Shaping a Minibinder for a Cucurbita Cyclic Phosphodiesterase-like Protein

A methionine on a surface loop gives this site its character, offering a flexible, greasy side chain around which a binder can gather nonpolar groups. The target is a cyclic phosphodiesterase-like protein from Cucurbita, possibly one domain of it, and the binder has 66 residues. All structures and binding outcomes here are model predictions, and none comes from an experiment.

Target sequence: MANPNSAPIEPCEGELYSVWALPPEDVATKIISLMSSLRSEFGGPEFEPHITVVGAIRLTPQDALNKFRSACEGVKAYQATVDQVSIGTTFYQCVFLLIHPTTEVVQISSHCCGHFGCNNSTPYMPHLSLLYANISDEMKKRAKEIADKLNEAVNGLKVPLTRLALYKTDTGDETLKSWEKIAEHDLPSS

Starting binder: SEEEYLDSLLEELLKRMGLASPNPVIKRYFYEFVRENIDDVAKITFEEFARAYEAFKEENPQLFMP

Here is the predicted structure of the unmutated complex.
Amino acid sequence: MANPNSAPIEPCEGELYSVWALPPEDVATKIISLMSSLRSEFGGPEFEPHITVVGAIRLTPQDALNKFRSACEGVKAYQATVDQVSIGTTFYQCVFLLIHPTTEVVQISSHCCGHFGCNNSTPYMPHLSLLYANISDEMKKRAKEIADKLNEAVNGLKVPLTRLALYKTDTGDETLKSWEKIAEHDLPSS
Amino acid sequence: SEEEYLDSLLEELLKRMGLASPNPVIKRYFYEFVRENIDDVAKITFEEFARAYEAFKEENPQLFMP
Repeated sequence: MANPNSAPIEPCEGELYSVWALPPEDVATKIISLMSSLRSEFGGPEFEPHITVVGAIRLTPQDALNKFRSACEGVKAYQATVDQVSIGTTFYQCVFLLIHPTTEVVQISSHCCGHFGCNNSTPYMPHLSLLYANISDEMKKRAKEIADKLNEAVNGLKVPLTRLALYKTDTGDETLKSWEKIAEHDLPSS
Repeated sequence: SEEEYLDSLLEELLKRMGLASPNPVIKRYFYEFVRENIDDVAKITFEEFARAYEAFKEENPQLFMP
């Protein structure tokens, strides 16, 4: 028999949502080609090229939408500057473009995180993942070499960011089948 | 040197995890975390270092997002 005066002890309600910065479609198509080349050799799921601006937060759908709309206010199109192709230690940080944490990139993430009630937006490692996989360190180094060869000079490459998107991103689902774009906002030019 | 000692501990930790190369950004933030939270870094034990790594990950989930 439930106690009518006690709050239920539940996991947080809702789904996991992230906010992503996206390049324009023509740039995204080029990045997708690189990602497809890596995926054909190393496996892993297909996903949209993006830079995570707000990491996964459990929210109700309406709360996520309200916060996303609020976070988009005042944000202008901006640029990410690539440092290098890097490898990481986790499925979601396997092979990626490491992005310079310029003042603008950091401040846009901090701004959006504030609208989502996040107080720990820093330290921040902005990156654009090319491959999600559980593969050996040797295979990650091979994938990095391939990515380096497919891009003649990635250091200093500018990636325009012209859209923000709200995504459902259940990070427990490594197949990504449950991942879904919920909303998108075009960023006006500066 | 202290940096060389920390590098040897990190290499051993990553080998136990099946990994050989750290992300340079994560490495830098982790070493800053160690220096801020450990009184005598030159004498840190491997067990203390490994616990510090787990605490670092727990306190900085934003560094490990997709």

At the start, the binder's second helix lays Val25, Ile26 and Tyr29 across target Leu98, Met125 and Pro123. The binder's tail, Gln62 to Pro66, runs along the same target loop and reaches Thr52, Gln93, His127 and Trp179. Each mutant is made from, and compared with, the best design so far, called the working design. Replacements are always in the binder.

Mutant 1. Ala20 to Ser is predicted to stabilize the complex. In this binder loop, alanine only grazes target Asp137 and Lys141. Serine settles against Asp137 and hydrogen-bonds to it through both side chain and backbone. A small hydroxyl suits a carboxylate neighbor, which probably explains the gain. Ser20 joins the working design.

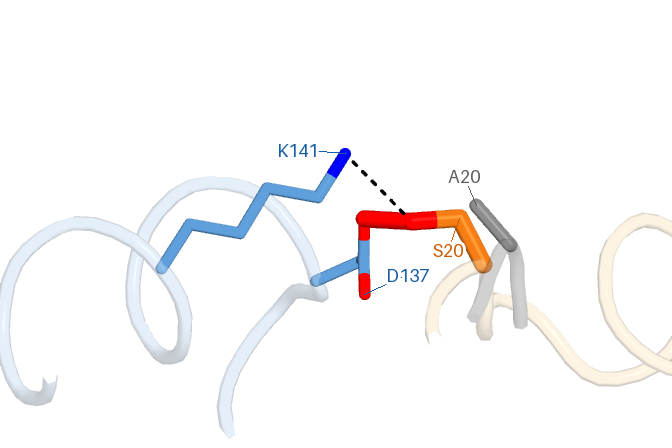
Ala20 to Ser beside target Asp137 and Lys141, with the old side chain gray, the new one orange and target residues blue. The close-ups each come from a single predicted structure, whose polar contacts are dashed; the text goes by what most predictions agree on, which may be fewer bonds.

Mutant 2. Asn23 to Met, Pro24 to Glu and Leu63 to Val together make the binder far less likely to bind, by the model. Originally Asn23 and Pro24 touch the target only lightly, while Leu63 rests on target Pro123 and Tyr124 and makes a backbone hydrogen bond to Gln93. The mutant has no reliable placement. A shorter side chain at 63 or the loss of a rigid proline could be responsible, but the effects cannot be separated. All three are dropped.

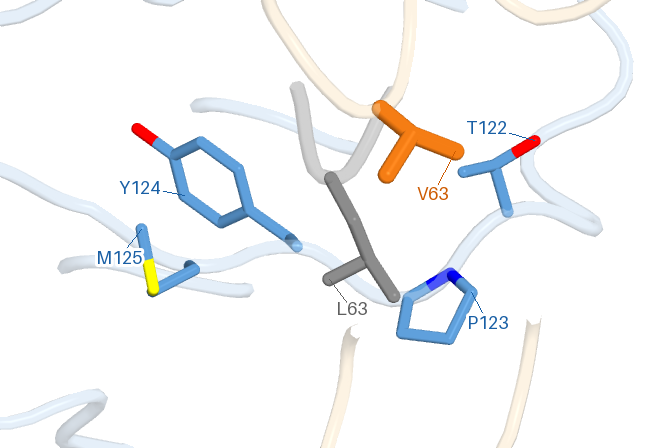
Leu63 to Val, with target Thr122, Pro123, Tyr124 and Met125.

Mutant 3. Pro66 to Lys is predicted to destabilize the complex severely. The terminal proline nestles against target Tyr92, Thr171 and Trp179, its backbone hydrogen-bonded to Thr52 and His127. With lysine, the model cannot settle on a bound arrangement. A compact ring plausibly fits these aromatic surroundings and steadies the backbone as a long, charged chain cannot. Pro66 stays.

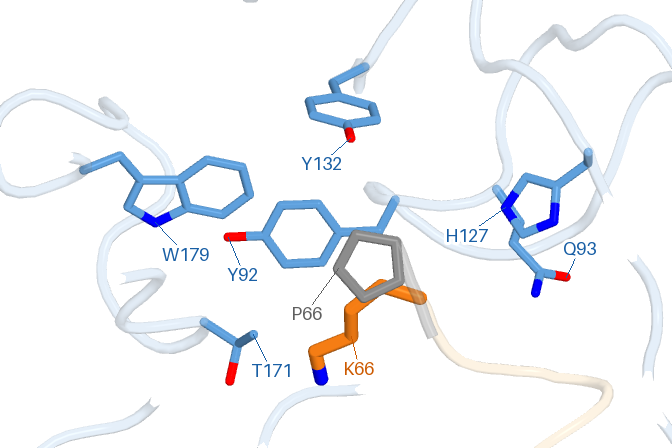
Pro66 to Lys among target Tyr92, Gln93, His127, Tyr132, Thr171 and Trp179.

Mutant 4. With Leu19 to Ala, Val25 to Pro and Tyr29 to Phe, the model finds binding more likely. Ala19 largely gives up the leucine's contact with target Thr89, which binder Met17 now takes on. Pro25 keeps the valine's partners, target Leu98 and Met125. Phe29 stays on target Pro123, though binder Gln62 stops packing there. Proline may steady the start of the helix, and phenylalanine may suit a nonpolar neighbor, but no single replacement can be credited. All three are carried forward.

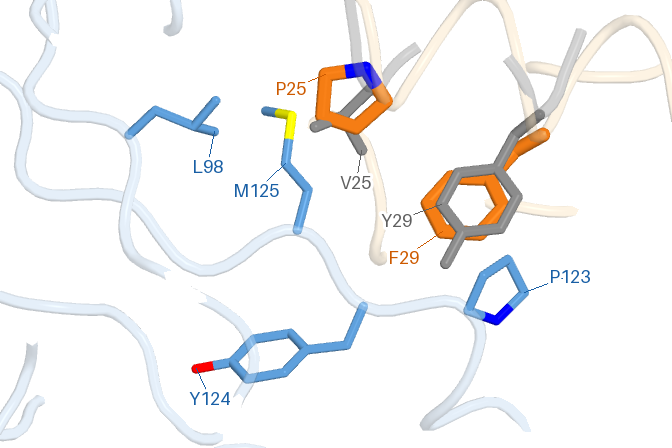
Val25 to Pro and Tyr29 to Phe, with target Leu98, Pro123, Tyr124 and Met125.

Mutant 5. Leu63 to Met is predicted to destabilize the complex. Methionine preserves the leucine's contacts with target Gln93, Pro123 and Tyr124 and adds Met125, while binder Ser21 loses target Ile87. The contacts do not readily explain the decline, although a more flexible chain may cost more to hold in place. Leucine is retained.

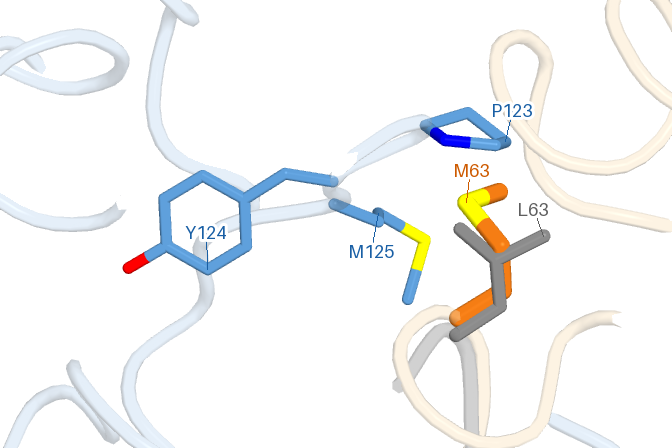
Leu63 to Met against target Pro123, Tyr124 and Met125.

Mutant 6. Tyr53 to Gln leaves the binder much less likely to bind, by the model. The tyrosine, in the third helix, only brushes target Thr89, yet without it no dependable complex emerges. So slight a contact cannot account for this; perhaps the ring supports the binder's own fold. The replacement is discarded.

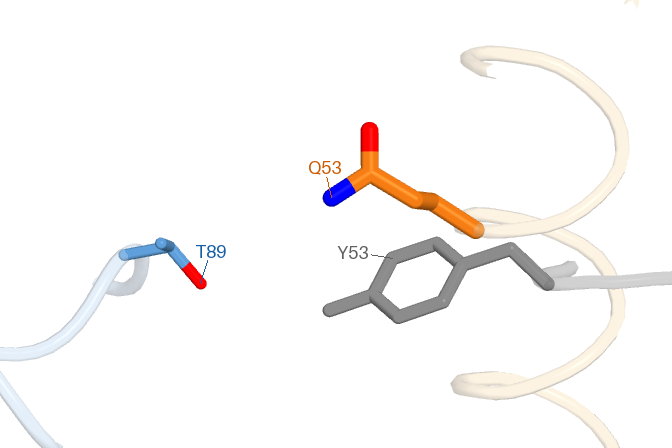
Tyr53 to Gln near target Thr89.

Mutant 7. For Ile26 to Thr, the prediction is a less stable complex. Isoleucine presses on target Met125, whereas the smaller, more polar threonine hardly reaches it. Nearby, binder Ser20 trades a hydrogen bond to target Lys141 for one to Lys140, and binder Met17 and Ser21 lose their packing. The likely lesson is that Met125 needs nonpolar bulk opposite it. Ile26 remains.

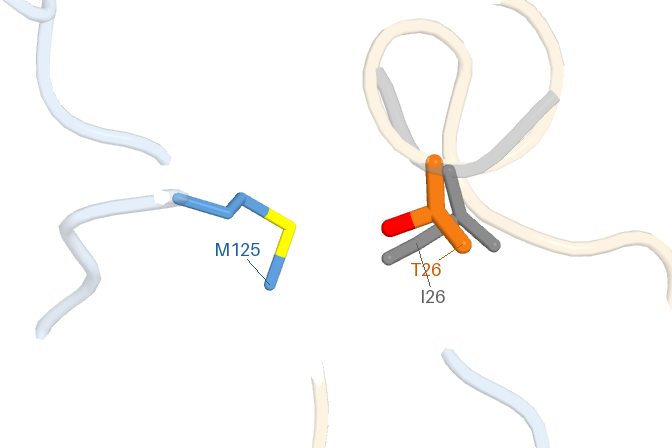
Ile26 to Thr facing target Met125.

Mutant 8. Glu59 to Arg leaves predicted stability about unchanged. The glutamate, in the third helix, makes a backbone hydrogen bond to target Asn120, while arginine has no lasting partner. Binder Met17 and Ser20 also lose some contacts. Since reversing the charge matters so little, this side chain probably contributes little. The working design keeps Glu59.

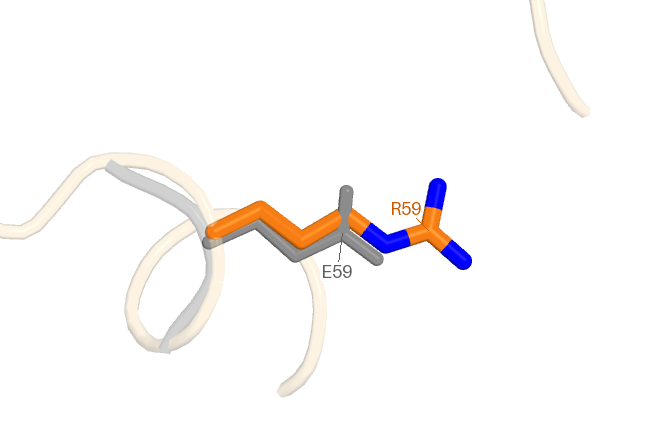
Glu59 to Arg, with no target residue close enough to draw.

Mutant 9. Gln62 to Glu makes binding less likely, by the model. Glutamine lies against target Asn120 and hydrogen-bonds to the backbone of Thr122 and Pro123; glutamate barely meets that loop. An amide can donate hydrogen bonds to backbone carbonyls and a carboxylate cannot, which is the probable cause. Gln62 is kept.

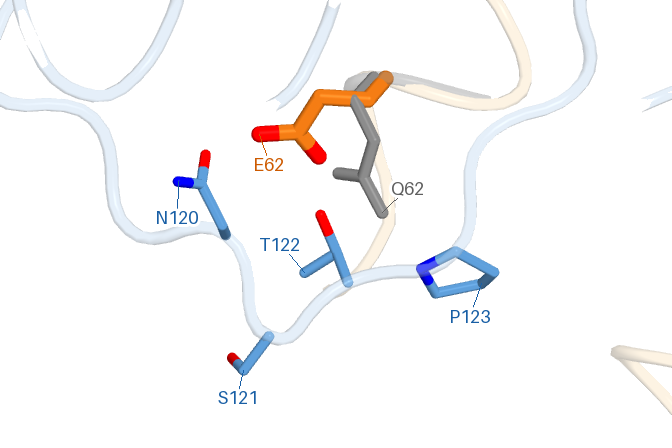
Gln62 to Glu alongside target Asn120, Ser121, Thr122 and Pro123.

Mutant 10. Glu59 to Asp is predicted neither to stabilize nor to destabilize the complex appreciably. The backbone bond to target Asn120 again disappears, and aspartate finds no steady substitute. Together with the arginine result, this suggests that the bond is dispensable. The working design is unchanged.

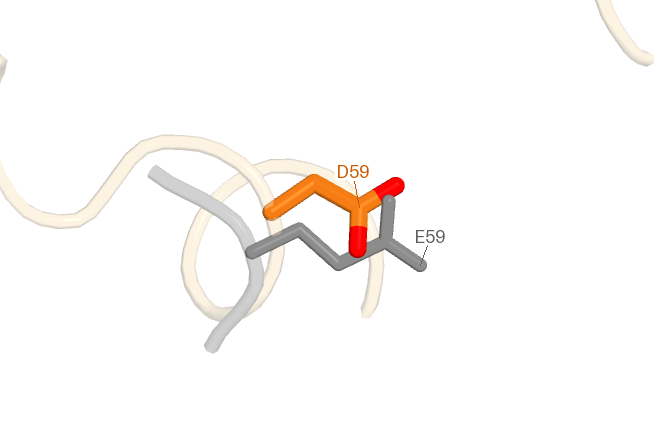
Glu59 to Asp, with no target residue near enough to appear.

Mutant 11. Phe64 to Asp sharply lowers the modelled likelihood of binding. The phenylalanine has only a glancing contact with target Gln93, but the aspartate mutant cannot be placed with confidence. Lost contact is a poor explanation. The ring may instead organize the binder's tail, or a charge may be unwelcome here. Phe64 stays.

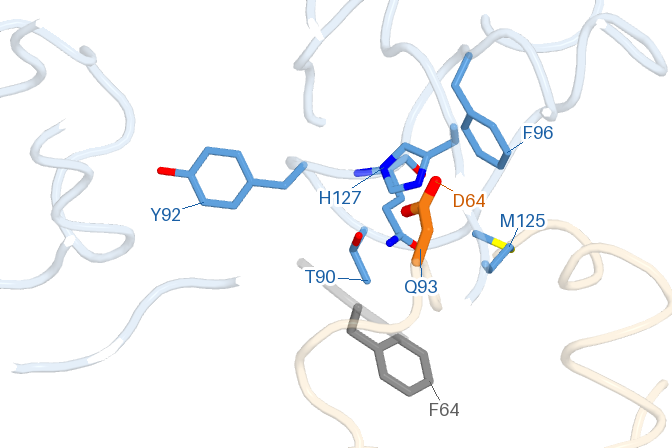
Phe64 to Asp, laid onto the earlier design's pose, with target Thr90, Tyr92, Gln93, Phe96, Met125 and His127.

Mutant 12. Gly18 to Arg is predicted to destabilize the complex greatly. Both residues merely skim target Asp137, so arginine gains no salt bridge. Binder Ala19 picks up target Thr89, while Met17, Ser20 and Ser21 each lose contact with a partner. Glycine allows backbone angles that other residues resist, and this binder loop may depend on them. Glycine is retained.

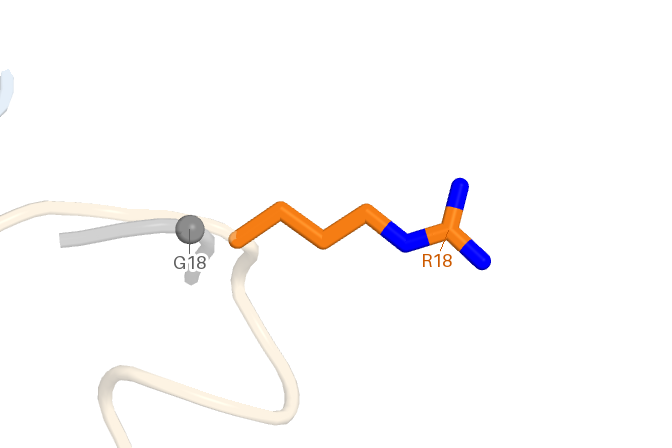
Gly18 to Arg, with no target residue within drawing range.

Mutant 13. Asn23 to Pro makes the binder more likely to bind, by the model. Asparagine hovers at the edge of target Ile87, Phe96 and Met125, whereas proline packs against Gly88, Phe96 and Met125. Binder Ser20 shifts from target Lys141 to Lys140 and loses its backbone bond to Asp137, and Met17 leaves target Thr89. The nonpolar ring probably fills this hydrophobic patch while stiffening the loop. Pro23 enters the working design.

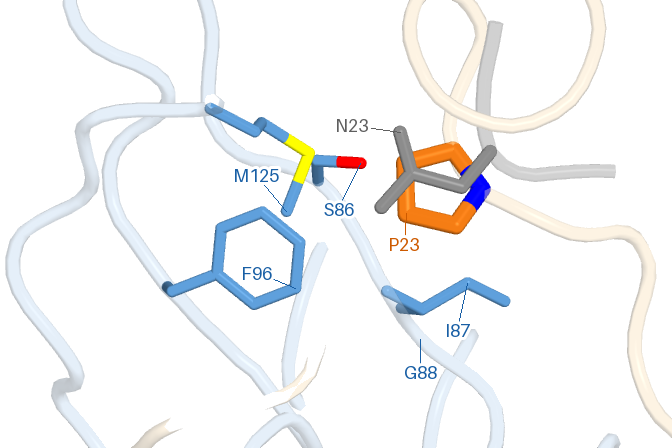
Asn23 to Pro, with target Ser86, Ile87, Gly88, Phe96 and Met125.

Mutant 14. Phe64 to Lys is predicted to destabilize the complex severely. The light touch on target Gln93 gives way to no trustworthy placement at all. Both charges now fare badly here, which points to a need for the ring, or for a neutral side chain, more than to repulsion by one sign. Lysine is rejected.

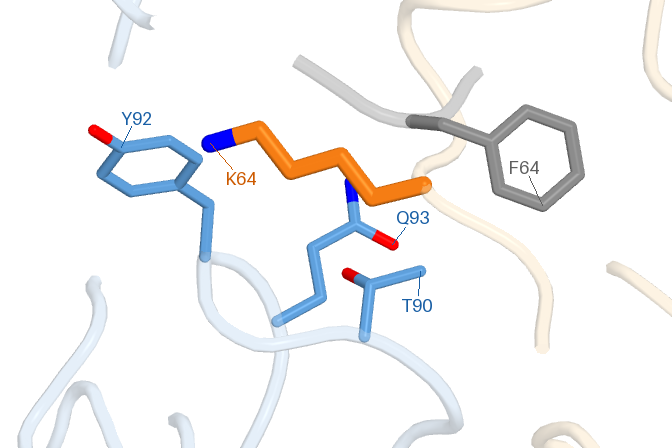
Phe64 to Lys, laid onto the earlier design's pose, with target Thr90, Tyr92 and Gln93.

Mutant 15. After Val34 to Leu, binding is about as likely as before, by the model. Neither side chain, in the second helix, makes sustained contact with the target. The binder apparently absorbs the extra carbon without consequence for the interface. Val34 remains.

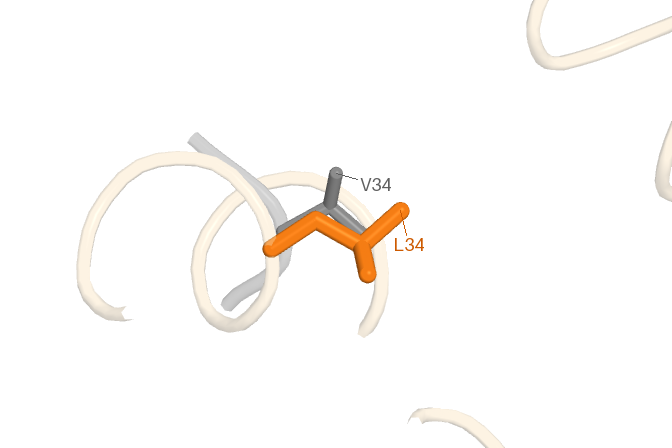
Val34 to Leu, with no target residue close enough to show.

Mutant 16. Phe64 to His is predicted to destabilize the complex. Histidine engages target Thr90 and Gln93 more closely than phenylalanine does, and binder Glu59 and Gln62 gain hydrogen bonds to target Asn120. However, binder Met65 loses its packing on target Thr52 and Tyr124 and its backbone bond to Gln93. Keeping a ring seems to soften the damage seen with aspartate and lysine, but the nonpolar ring appears best at positioning the tail. Phenylalanine is kept.

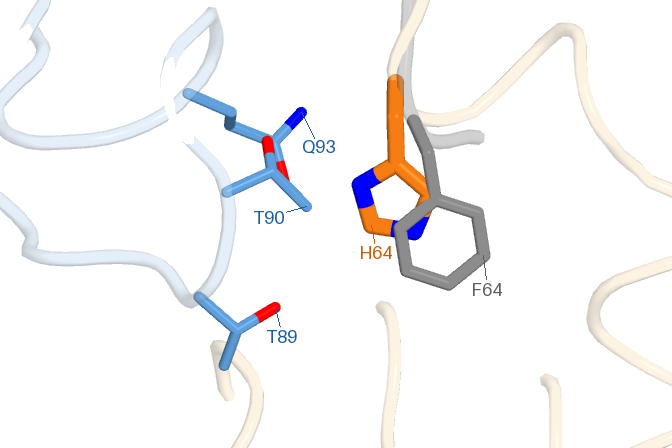
Phe64 to His near target Thr89, Thr90 and Gln93.

Mutant 17. Leu63 to Met, now in the design carrying Pro23, makes binding less likely, by the model. Methionine again keeps the leucine's partners and adds target Met125, and binder Glu59 gains a backbone bond to target Asn120. As before, the contacts do not explain the outcome, so touching more of the target is no guarantee of a better prediction. Leu63 stays.

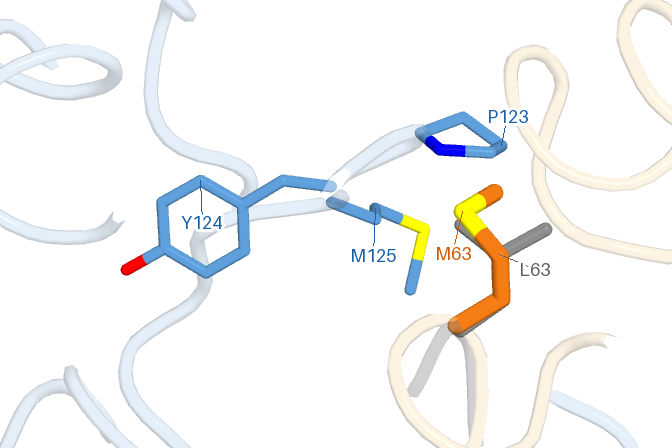
Leu63 to Met beside target Pro123, Tyr124 and Met125.

The best design is mutant 13, which carries Leu19 to Ala, Ala20 to Ser, Asn23 to Pro, Val25 to Pro and Tyr29 to Phe. By the model it is far more likely to bind than the starting binder, and its interface is predicted with confidence.

Final binder: SEEEYLDSLLEELLKRMGASSPPPPIKRFFYEFVRENIDDVAKITFEEFARAYEAFKEENPQLFMP

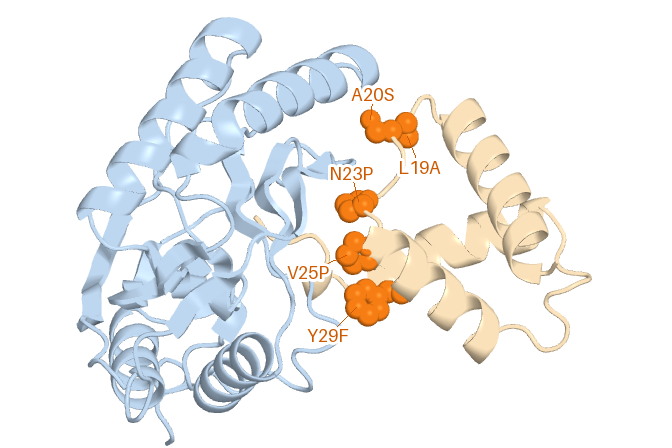
The whole final complex, with the target pale blue, the binder pale orange and the side chains that differ from the start as orange spheres.

For this target, the predictions favor nonpolar cover over Met125 and its neighbors Phe96, Leu98 and Pro123, supplied by binder Pro23, Pro25, Ile26 and Phe29. At the polar edge, they favor a small hydroxyl at binder position 20, facing target Asp137 and Lys140.

In the binder's tail, the predictions favor an amide at 62 for the target's backbone, leucine at 63 against target Pro123 and Tyr124, and proline at 66 against target Tyr92 and Trp179. Binder Met65, never itself replaced, lies on target Thr52 and Tyr124, and the tail's backbone bonds to target Thr52, Gln93 and His127.

Binder Gly18, Tyr53 and Phe64 are best preserved despite their slight contacts, while positions 34 and 59 tolerate the replacements tried. The predictions argue against charged side chains at 18, 62, 64 and 66, a smaller polar residue at 26, and methionine at 63.